# Reading a helical face: nanobody mutations against a DUF6455 family protein

Let's begin with a phenylalanine. F45 of the target sits on a helix, its ring offered to whatever comes near, and in our starting model three binder residues lean on it at once: W32 and R33 from CDR1, and I52 from CDR2. Around it lies a mostly helical surface where greasy residues such as L15, L19, M23 and F49 mix with charged ones such as E46 and R50. The target is a DUF6455 family protein from Marinobacterium, and the binder is a nanobody.

Everything said here about structure and binding is computed; none of it has been observed at the bench.

Both chains are numbered sequentially from their first residue.

Target sequence: MMRVNPIEEVQIMSLMQFLENRMEMMSGMLAASGADLSRLPHSSFERQFRSATYRCLNCKSCEECQRWLNEGHQQEKVPGFCPNAELMNSVRD

Starting nanobody: QVQLVESGGGLVQAGGSLRLSCAASGFTGIVWRMEWYRQAPGKEREGVASIIVYGHGTRYADSVKGRFTISRDNAKNTVYLQMNSLKPEDTAVYYCNVKEFSIFSPSSNYWGQGTQVTVSA

Predicted structure:
């Protein structure tokens, strides 16, 4: 049974696109830095992943992040503008 | 509706290979983690391999490292388990597990129905 009107459906789809974009940026930072989230303790992994996701969703440095990713960095420390820098750098090779 | 479709199980001789697939569909959130588990008769279900969709991370049980490889298709929500150098000890029902994240609800956990892998000596 549908209770969502067309305007609300578009707004929900926009929020999901926003989430996907932020997850792709987070994934890009992990890839560029060589960070490996599987090194996080098993007992706290889901909590830490959720926290990292929320930090990225609330991040105010998206333009700087996109620029850094576009510059083709590889195997470099995550820069300080990233709210996940400490976490990601802690699990780098 | 969330659907997990597993395939690729069967009977194989020791030293052989199989490739398991799990196609996931019907999610309204973000699939962020895909895993394989197995359960042999009379034993507890154990984790075999795990992959994080957003990020760089795979994890393997010690008993399968170097023989099994988890991967996924970027264009599809499909996870694979390539099983090489199979041993009779790998005989089990293999289960796909998928984790979903949504900003509207807590993470959800979905299980496939399992596919039998039998490795004969």
């Amino acid at each position: 049974m549908m209770r969502v009107n067309p305007i609300e459906e578009v707004q929900i789809m926009s929020l999901m696109q926003f989430l996907e974009n932020r997850m792709e940026m987070m994934s890009g930072m992990l890839a560029a830095s060589g960070a490996d989230l599987s090194r996080l303790p098993h007992s706290s992994f889901e909590r830490q992943f959720r926290s990292a996701t929320y930090r990225c969703l609330n991040c105010k440095s998206c333009e700087e992040c996109q620029r850094w990713l576009n510059e083709g960095h590889q195997q470099e420390k995550v820069p300080g503008f990233c709210p996940n820098a400490e976490l990601m750098n802690s699990v780098r090779d | 509706q969330v659907q997990l479709v597993e395939s690729g199980g069967g009977l194989v001789q020791a030293g052989g290979s199989l490739r398991l697939s799990c196609a996931a569909s019907g999610f309204t959130g973000i699939v962020w983690r895909m895993e394989w588990y197995r359960q042999a008769p009379g034993k507890e279900r154990e984790g075999v391999a795990s992959i994080i969709v957003y990020g760089h991370g795979t994890r393997y049980a010690d008993s399968v490292k170097g023989r099994f490889t988890i991967s996924r298709d970027n264009a599809k929500n499909t996870v694979y388990l390539q099983m090489n150098s199979l041993k009779p000890e790998d005989t089990a029902v293999y289960y796909c597990n998928v984790k979903e994240f949504s900003i509207f609800s807590p993470s959800s956990n979905y299980w496939g129905q399992g596919t039998q892998v039998t490795v004969s000596a």

In the starting model, CDR2 also places Y54 against target M23, E24 and S27, while R59 hydrogen-bonds to target H42. From CDR3, F101 packs against target L19, T53 and Y54, F104 rests on target L15, and S107 hydrogen-bonds to target E46. Each mutant below is compared with the working design, meaning the best one so far.

## Y54I, K99A, I103L and S107D

Our first mutant changes one CDR2 residue, Y54I, and three in CDR3: K99A, I103L and S107D. Predicted binding is improved, and this becomes the working design. At 54, isoleucine keeps M23 and S27 of the target, gives up E24 and gains F49. L103 now packs on target L19, and D107 trades the hydrogen bond to E46 for a salt bridge with target R50, despite E46's like charge nearby. Position 99 has no steady contact either way. The acid facing R50 is a plausible help, but four mutations arrive together and none can claim the credit.

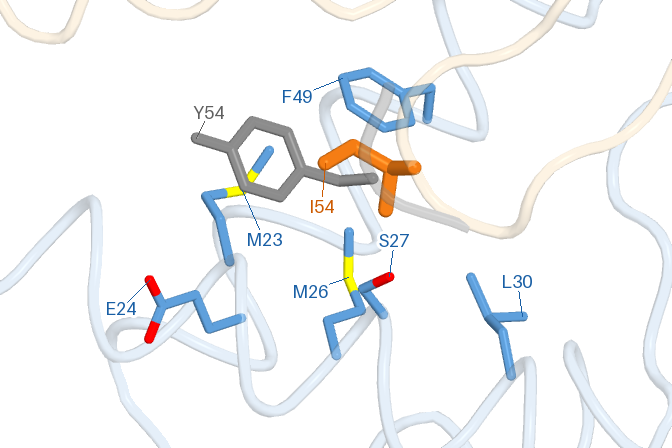
Close-up of Y54I, with the old side chain in gray, the new one in orange and target residues M23, E24, M26, S27, L30 and F49 in blue. Each close-up shows one of several predicted models, with close polar atoms joined by dashes; only those that persist from model to model count as bonds in the text.

## I52T

Now a single mutation in CDR2, I52T. The mutant is far inferior by the score, so the working design stays. Before the change, I52 packs against target F45. Afterwards the model settles on no reliable bound arrangement, so there are no new contacts to read. A likely reason is polarity: threonine brings a hydroxyl to a spot where isoleucine offers the aromatic ring only hydrocarbon.

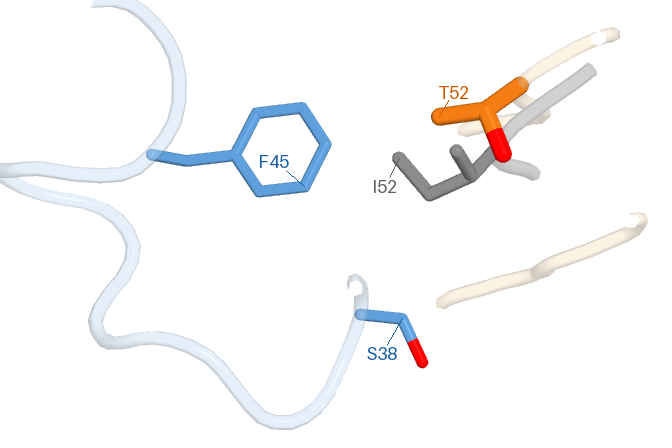
Close-up of I52T, with target residues S38 and F45.

## G29R

Next is G29R, in CDR1. By the model, this mutant is much less likely to bind, and we keep the working design. G29 lies close to target M16 but makes only slight contact with it. With arginine there, the predicted complex loses its definition. Size may be the trouble, since arginine puts a long side chain where glycine has none.

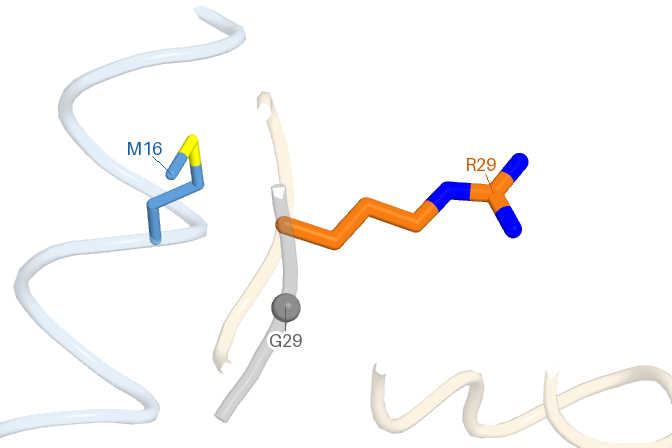
Close-up of G29R, with target residue M16.

## T28L, I54S, G55M and F101I

This mutant combines T28L in CDR1, I54S and G55M in CDR2, and F101I in CDR3. Predicted binding is sharply reduced; nothing is carried forward. In the working design, I54 packs on target M23, S27 and F49, while F101 covers L19, F49, R50, T53 and Y54. T28 and G55 make only light contact. The mutant gives no dependable pose. Losing the aromatic ring at 101 or the greasy side chain at 54 could each hurt, but the combination cannot tell us which matters.

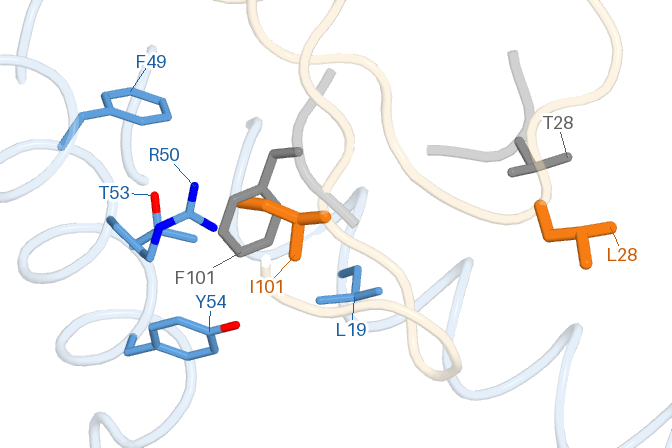
Close-up of F101I and T28L, with target residues L19, F49, R50, T53 and Y54.

## G29D and S102H

Here we return to position 29 with G29D, and add S102H in CDR3. This mutant is far superior by the score and becomes the working design. D29 still only grazes target M16. H102 gains a hydrogen bond to target R50, though it is made by the binder's backbone, not by the histidine side chain. Elsewhere, binder E35 now hydrogen-bonds to target H42, the backbone of G55 bonds to target S27, and F101 reaches M23. These added contacts fit the large predicted gain, but the two mutations are not separated.

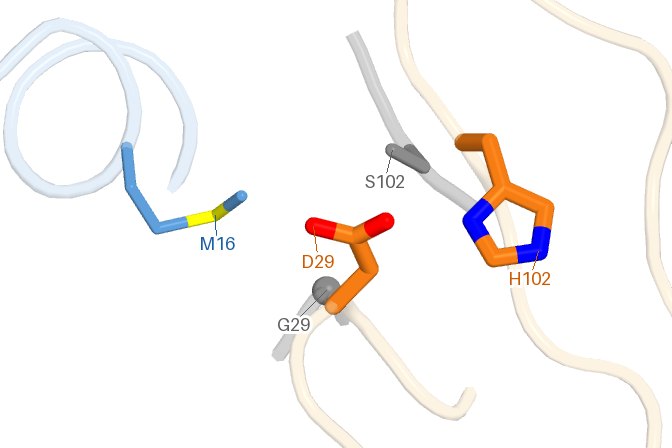
Close-up of S102H and G29D, with target residue M16.

## F101A

One mutation, in CDR3: F101A. The mutant is much less likely to bind, by the model, and the working design stands. F101 packs against target L19, M23, F49, R50 and T53, more target residues than any other binder side chain touches here. With alanine, no trustworthy pose remains. Since nothing else changes, the loss belongs to this position, and the simplest inference is size: a methyl group cannot fill the space of a phenyl ring.

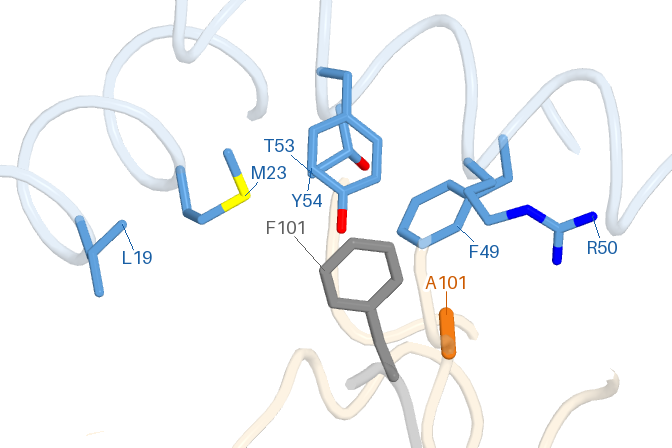
Close-up of F101A, with target residues L19, M23, F49, R50, T53 and Y54.

## D29G, I54Y, F101A and S105T

F101A appears again, now with D29G in CDR1, I54Y in CDR2 and S105T in CDR3. Predicted binding is far worse, and the mutant is set aside. This time there is a pose to inspect. A101 touches nothing steadily, Y54 keeps target M23 and regains E24 but leaves S27 and F49, and T105 loses the backbone hydrogen bond to target R50. Binder R33, E35 and T58 also lose their contacts with target F45, H42 and S38, while H56 picks up L30 and A31. F101A alone already does severe predicted damage, so it probably contributes here; the other three remain unresolved.

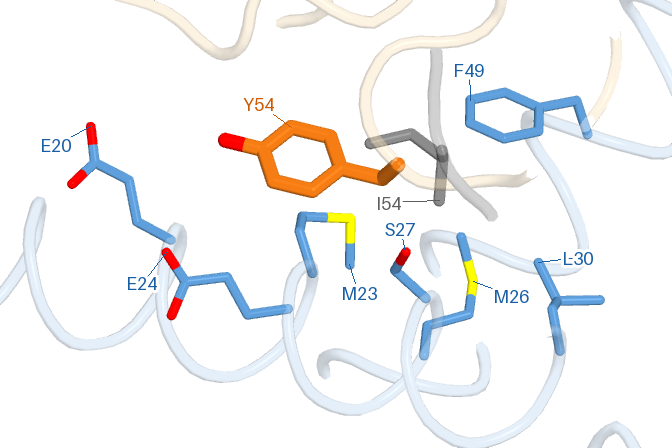
Close-up of I54Y, with target residues E20, M23, E24, M26, S27, L30 and F49.

## F104M

Further along CDR3 comes F104M. The mutant is inferior by the score, a plain drop rather than a collapse, and the working design is kept. F104 packs on target L15, whereas M104 finds no steady partner. The hydrogen bond from binder E35 to target H42 disappears too. Methionine is also hydrophobic, so greasiness alone seems not to be enough; the broad aromatic ring probably matters.

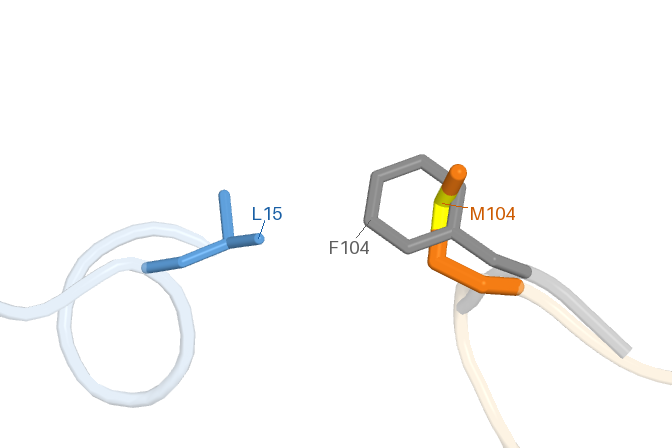
Close-up of F104M, with target residue L15.

## S105A

Beside it sits S105A. Predicted binding is essentially unchanged, and the working design keeps its serine. The contact explains this neatly: residue 105 hydrogen-bonds to target R50 through its backbone, and that bond is present with either side chain. The serine hydroxyl appears dispensable.

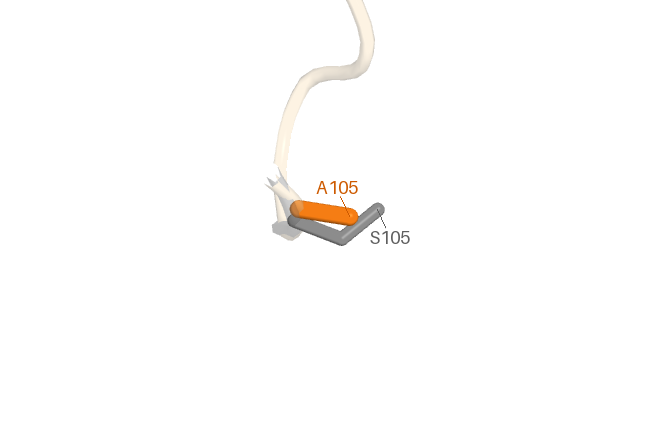
Close-up of S105A, with no target residue near enough to be drawn.

## D107E

At 107, the mutation is D107E, which keeps the charge and lengthens the side chain. The mutant is more likely to bind, by the model, and becomes the working design. Yet the contacts don't obviously say why. E107 keeps the backbone hydrogen bond to target E46 and still packs beside that like-charged residue, but the salt bridge with target R50 is no longer seen. Meanwhile binder I52 shifts from target F45 to L37 and S38, and H56 meets A31. The gain belongs to the mutation; its mechanism stays open.

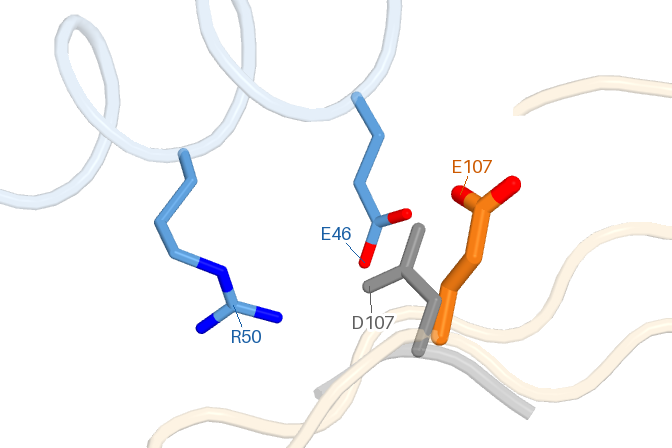
Close-up of D107E, with target residues E46 and R50.

## D29Y

Position 29 again, now D29Y alone. Predicted binding is reduced, and D29 stays. Both aspartate and tyrosine pack on target M16, so the contact list does not explain the loss. Bulk is a reasonable suspect, as tyrosine is much the larger of the two.

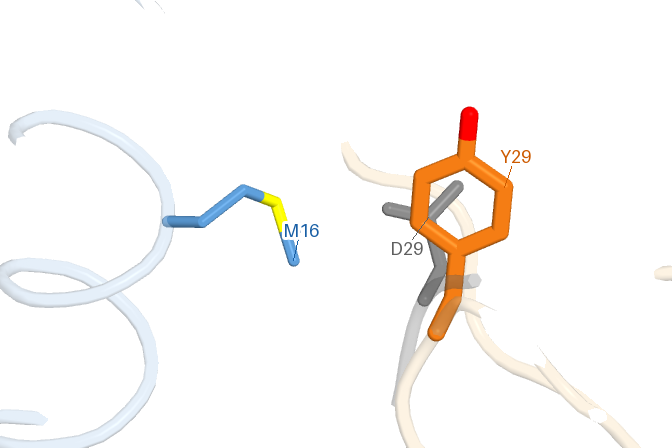
Close-up of D29Y, with target residue M16.

## D29F and I30V

Two neighbors in CDR1 change together: D29F and I30V. This mutant is far inferior by the score, and neither mutation is adopted. F29 still packs on target M16. I30, however, touches target M16, E20 and M23, while V30 keeps only M23. Valine is shorter than isoleucine, which may explain the lost reach, but the pair doesn't tell us how to divide the blame.

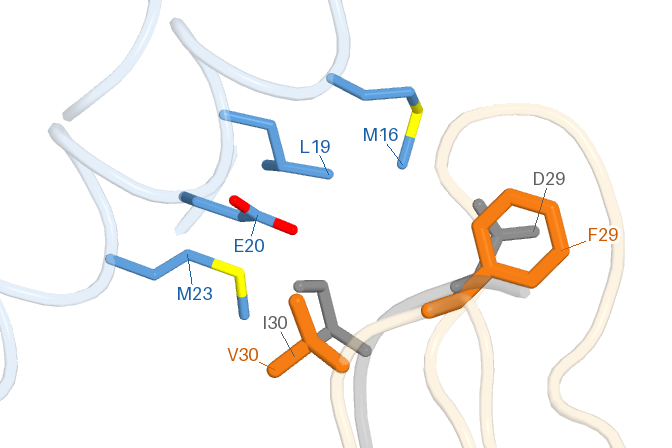
Close-up of I30V and D29F, with target residues M16, L19, E20 and M23.

## D29M and H102W

This mutant pairs D29M in CDR1 with H102W in CDR3. It is much less likely to bind, by the model, so the working design remains. M29 packs on target M16 as D29 does, and W102 keeps the backbone hydrogen bond to target R50. The one listed loss is I30's contact with M16. That seems too little to account for so large a fall, and both new side chains are bulkier than the old.

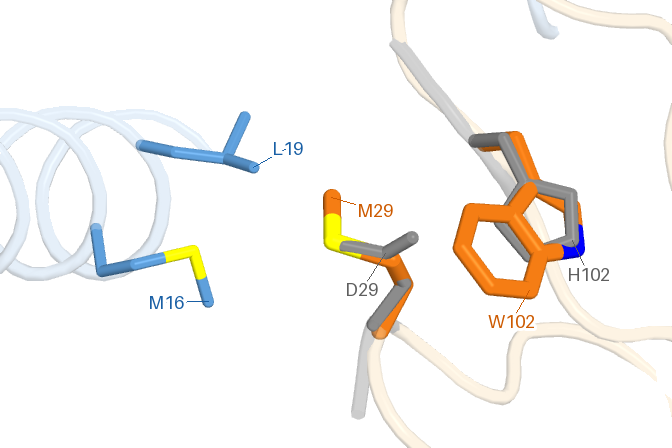
Close-up of D29M and H102W, with target residues M16 and L19.

## I52F

Back in CDR2, we try I52F. Predicted binding is improved, and the mutant becomes the working design. I52 packs on target L37 and S38; F52 holds both and adds F45, although H56 loses A31. The larger aromatic side chain plausibly covers more of this greasy patch.

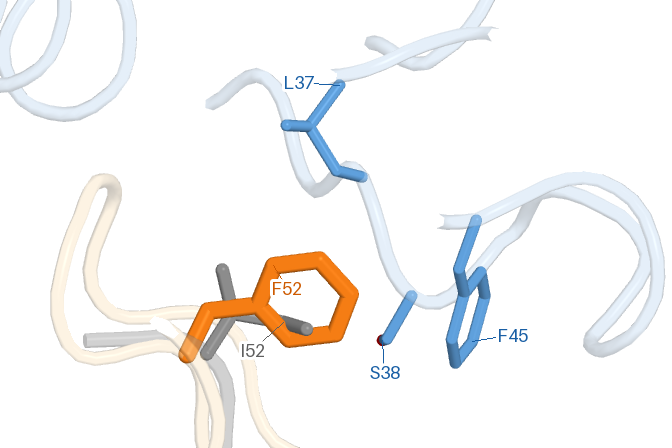
Close-up of I52F, with target residues L37, S38 and F45.

## T28S, F52V, F101G and E107D

This mutant spreads across the loops: T28S, F52V, F101G and E107D. Predicted binding is drastically reduced, and the working design is untouched. No credible pose emerges. What is at stake is clear from before: F52 on target L37, S38 and F45, F101 on its five partners, and E107 beside E46. F101G removes the whole ring, a likely major cost given F101A, but the shares of the others are unknown.

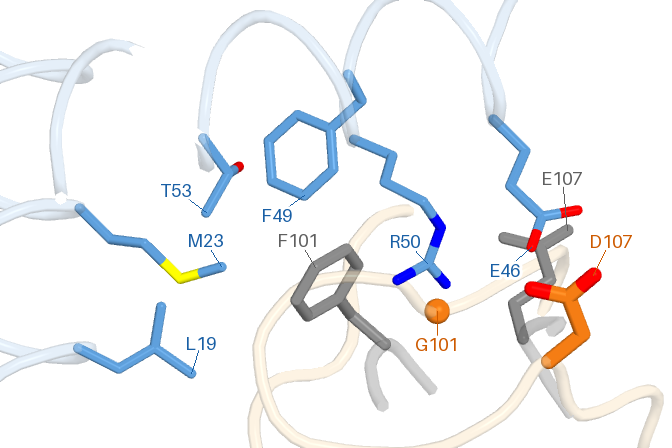
Close-up of F101G and E107D, the variant laid onto the earlier design's pose, with target residues L19, M23, E46, F49, R50 and T53.

## F101Y, H102Y, F104G and P106D

Four CDR3 mutations come together: F101Y, H102Y, F104G and P106D. The mutant is far inferior by the score and is not carried forward. Again the model offers no firm pose. F104G strips away the ring that packs on target L15, and P106D sets a negative charge near target E46, though R50 is near as well. F101Y keeps its ring but adds a hydroxyl. Any of these might hurt; the test cannot rank them.

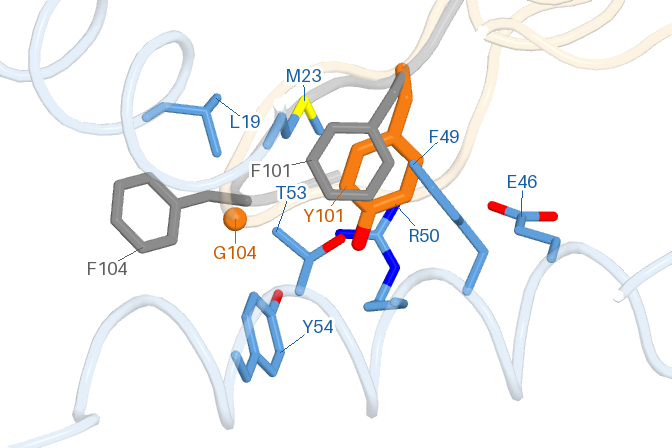
Close-up of F101Y and F104G, the variant laid onto the earlier design's pose, with target residues L19, M23, E46, F49, R50 and T53, and Y54.

## The design we end with

The overall best is the I52F mutant, which also carries G29D, Y54I, K99A, S102H, I103L and S107E relative to the start. It is predicted to be far superior to the starting nanobody, with a confidently modelled interface.

Final nanobody: QVQLVESGGGLVQAGGSLRLSCAASGFTDIVWRMEWYRQAPGKEREGVASIFVIGHGTRYADSVKGRFTISRDNAKNTVYLQMNSLKPEDTAVYYCNVAEFHLFSPESNYWGQGTQVTVSA

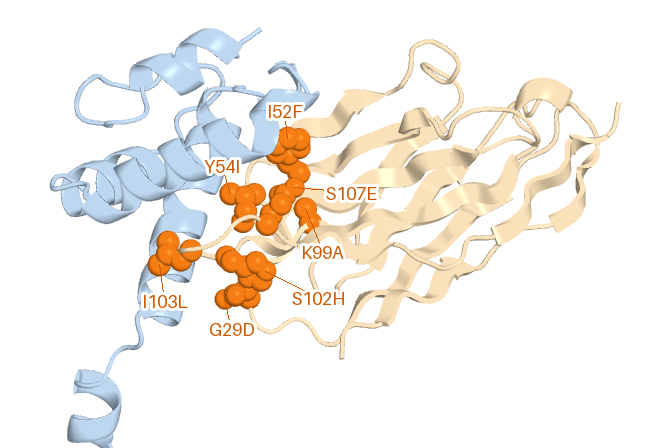
The whole final complex, with the target in pale blue, the binder in pale orange and the side chains that differ from the start as orange spheres.

## What this target wants from a binder

The predictions favor an aromatic anchor at binder 101, set among target L19, M23, F49, R50 and T53. Phenylalanine is the best residue tried; alanine alone is ruinous, and isoleucine, glycine and tyrosine appear only in failed combinations. At 104, phenylalanine on target L15 is favored over methionine.

At 52, the patch formed by target L37, S38 and F45 favors a large hydrophobic side chain: phenylalanine over isoleucine, with threonine strongly disfavored. Isoleucine at 54 suits target S27 and F49, though it was never tested alone.

Near target M16, position 29 seems to want something small. Aspartate serves well, although it arrived with H102, while arginine and tyrosine each lower the prediction on their own. At 107, glutamate is favored over aspartate, even beside target E46. At 105, the backbone bond to R50 is what shows, and the side chain can be serine or alanine.

So keep the aromatic residues at 52, 101 and 104, avoid bulk at 29, and avoid polar replacements at 52. W32, R33, E35, T58 and R59 also touch the target in the final model, but no mutation tests them, so their importance remains an open question.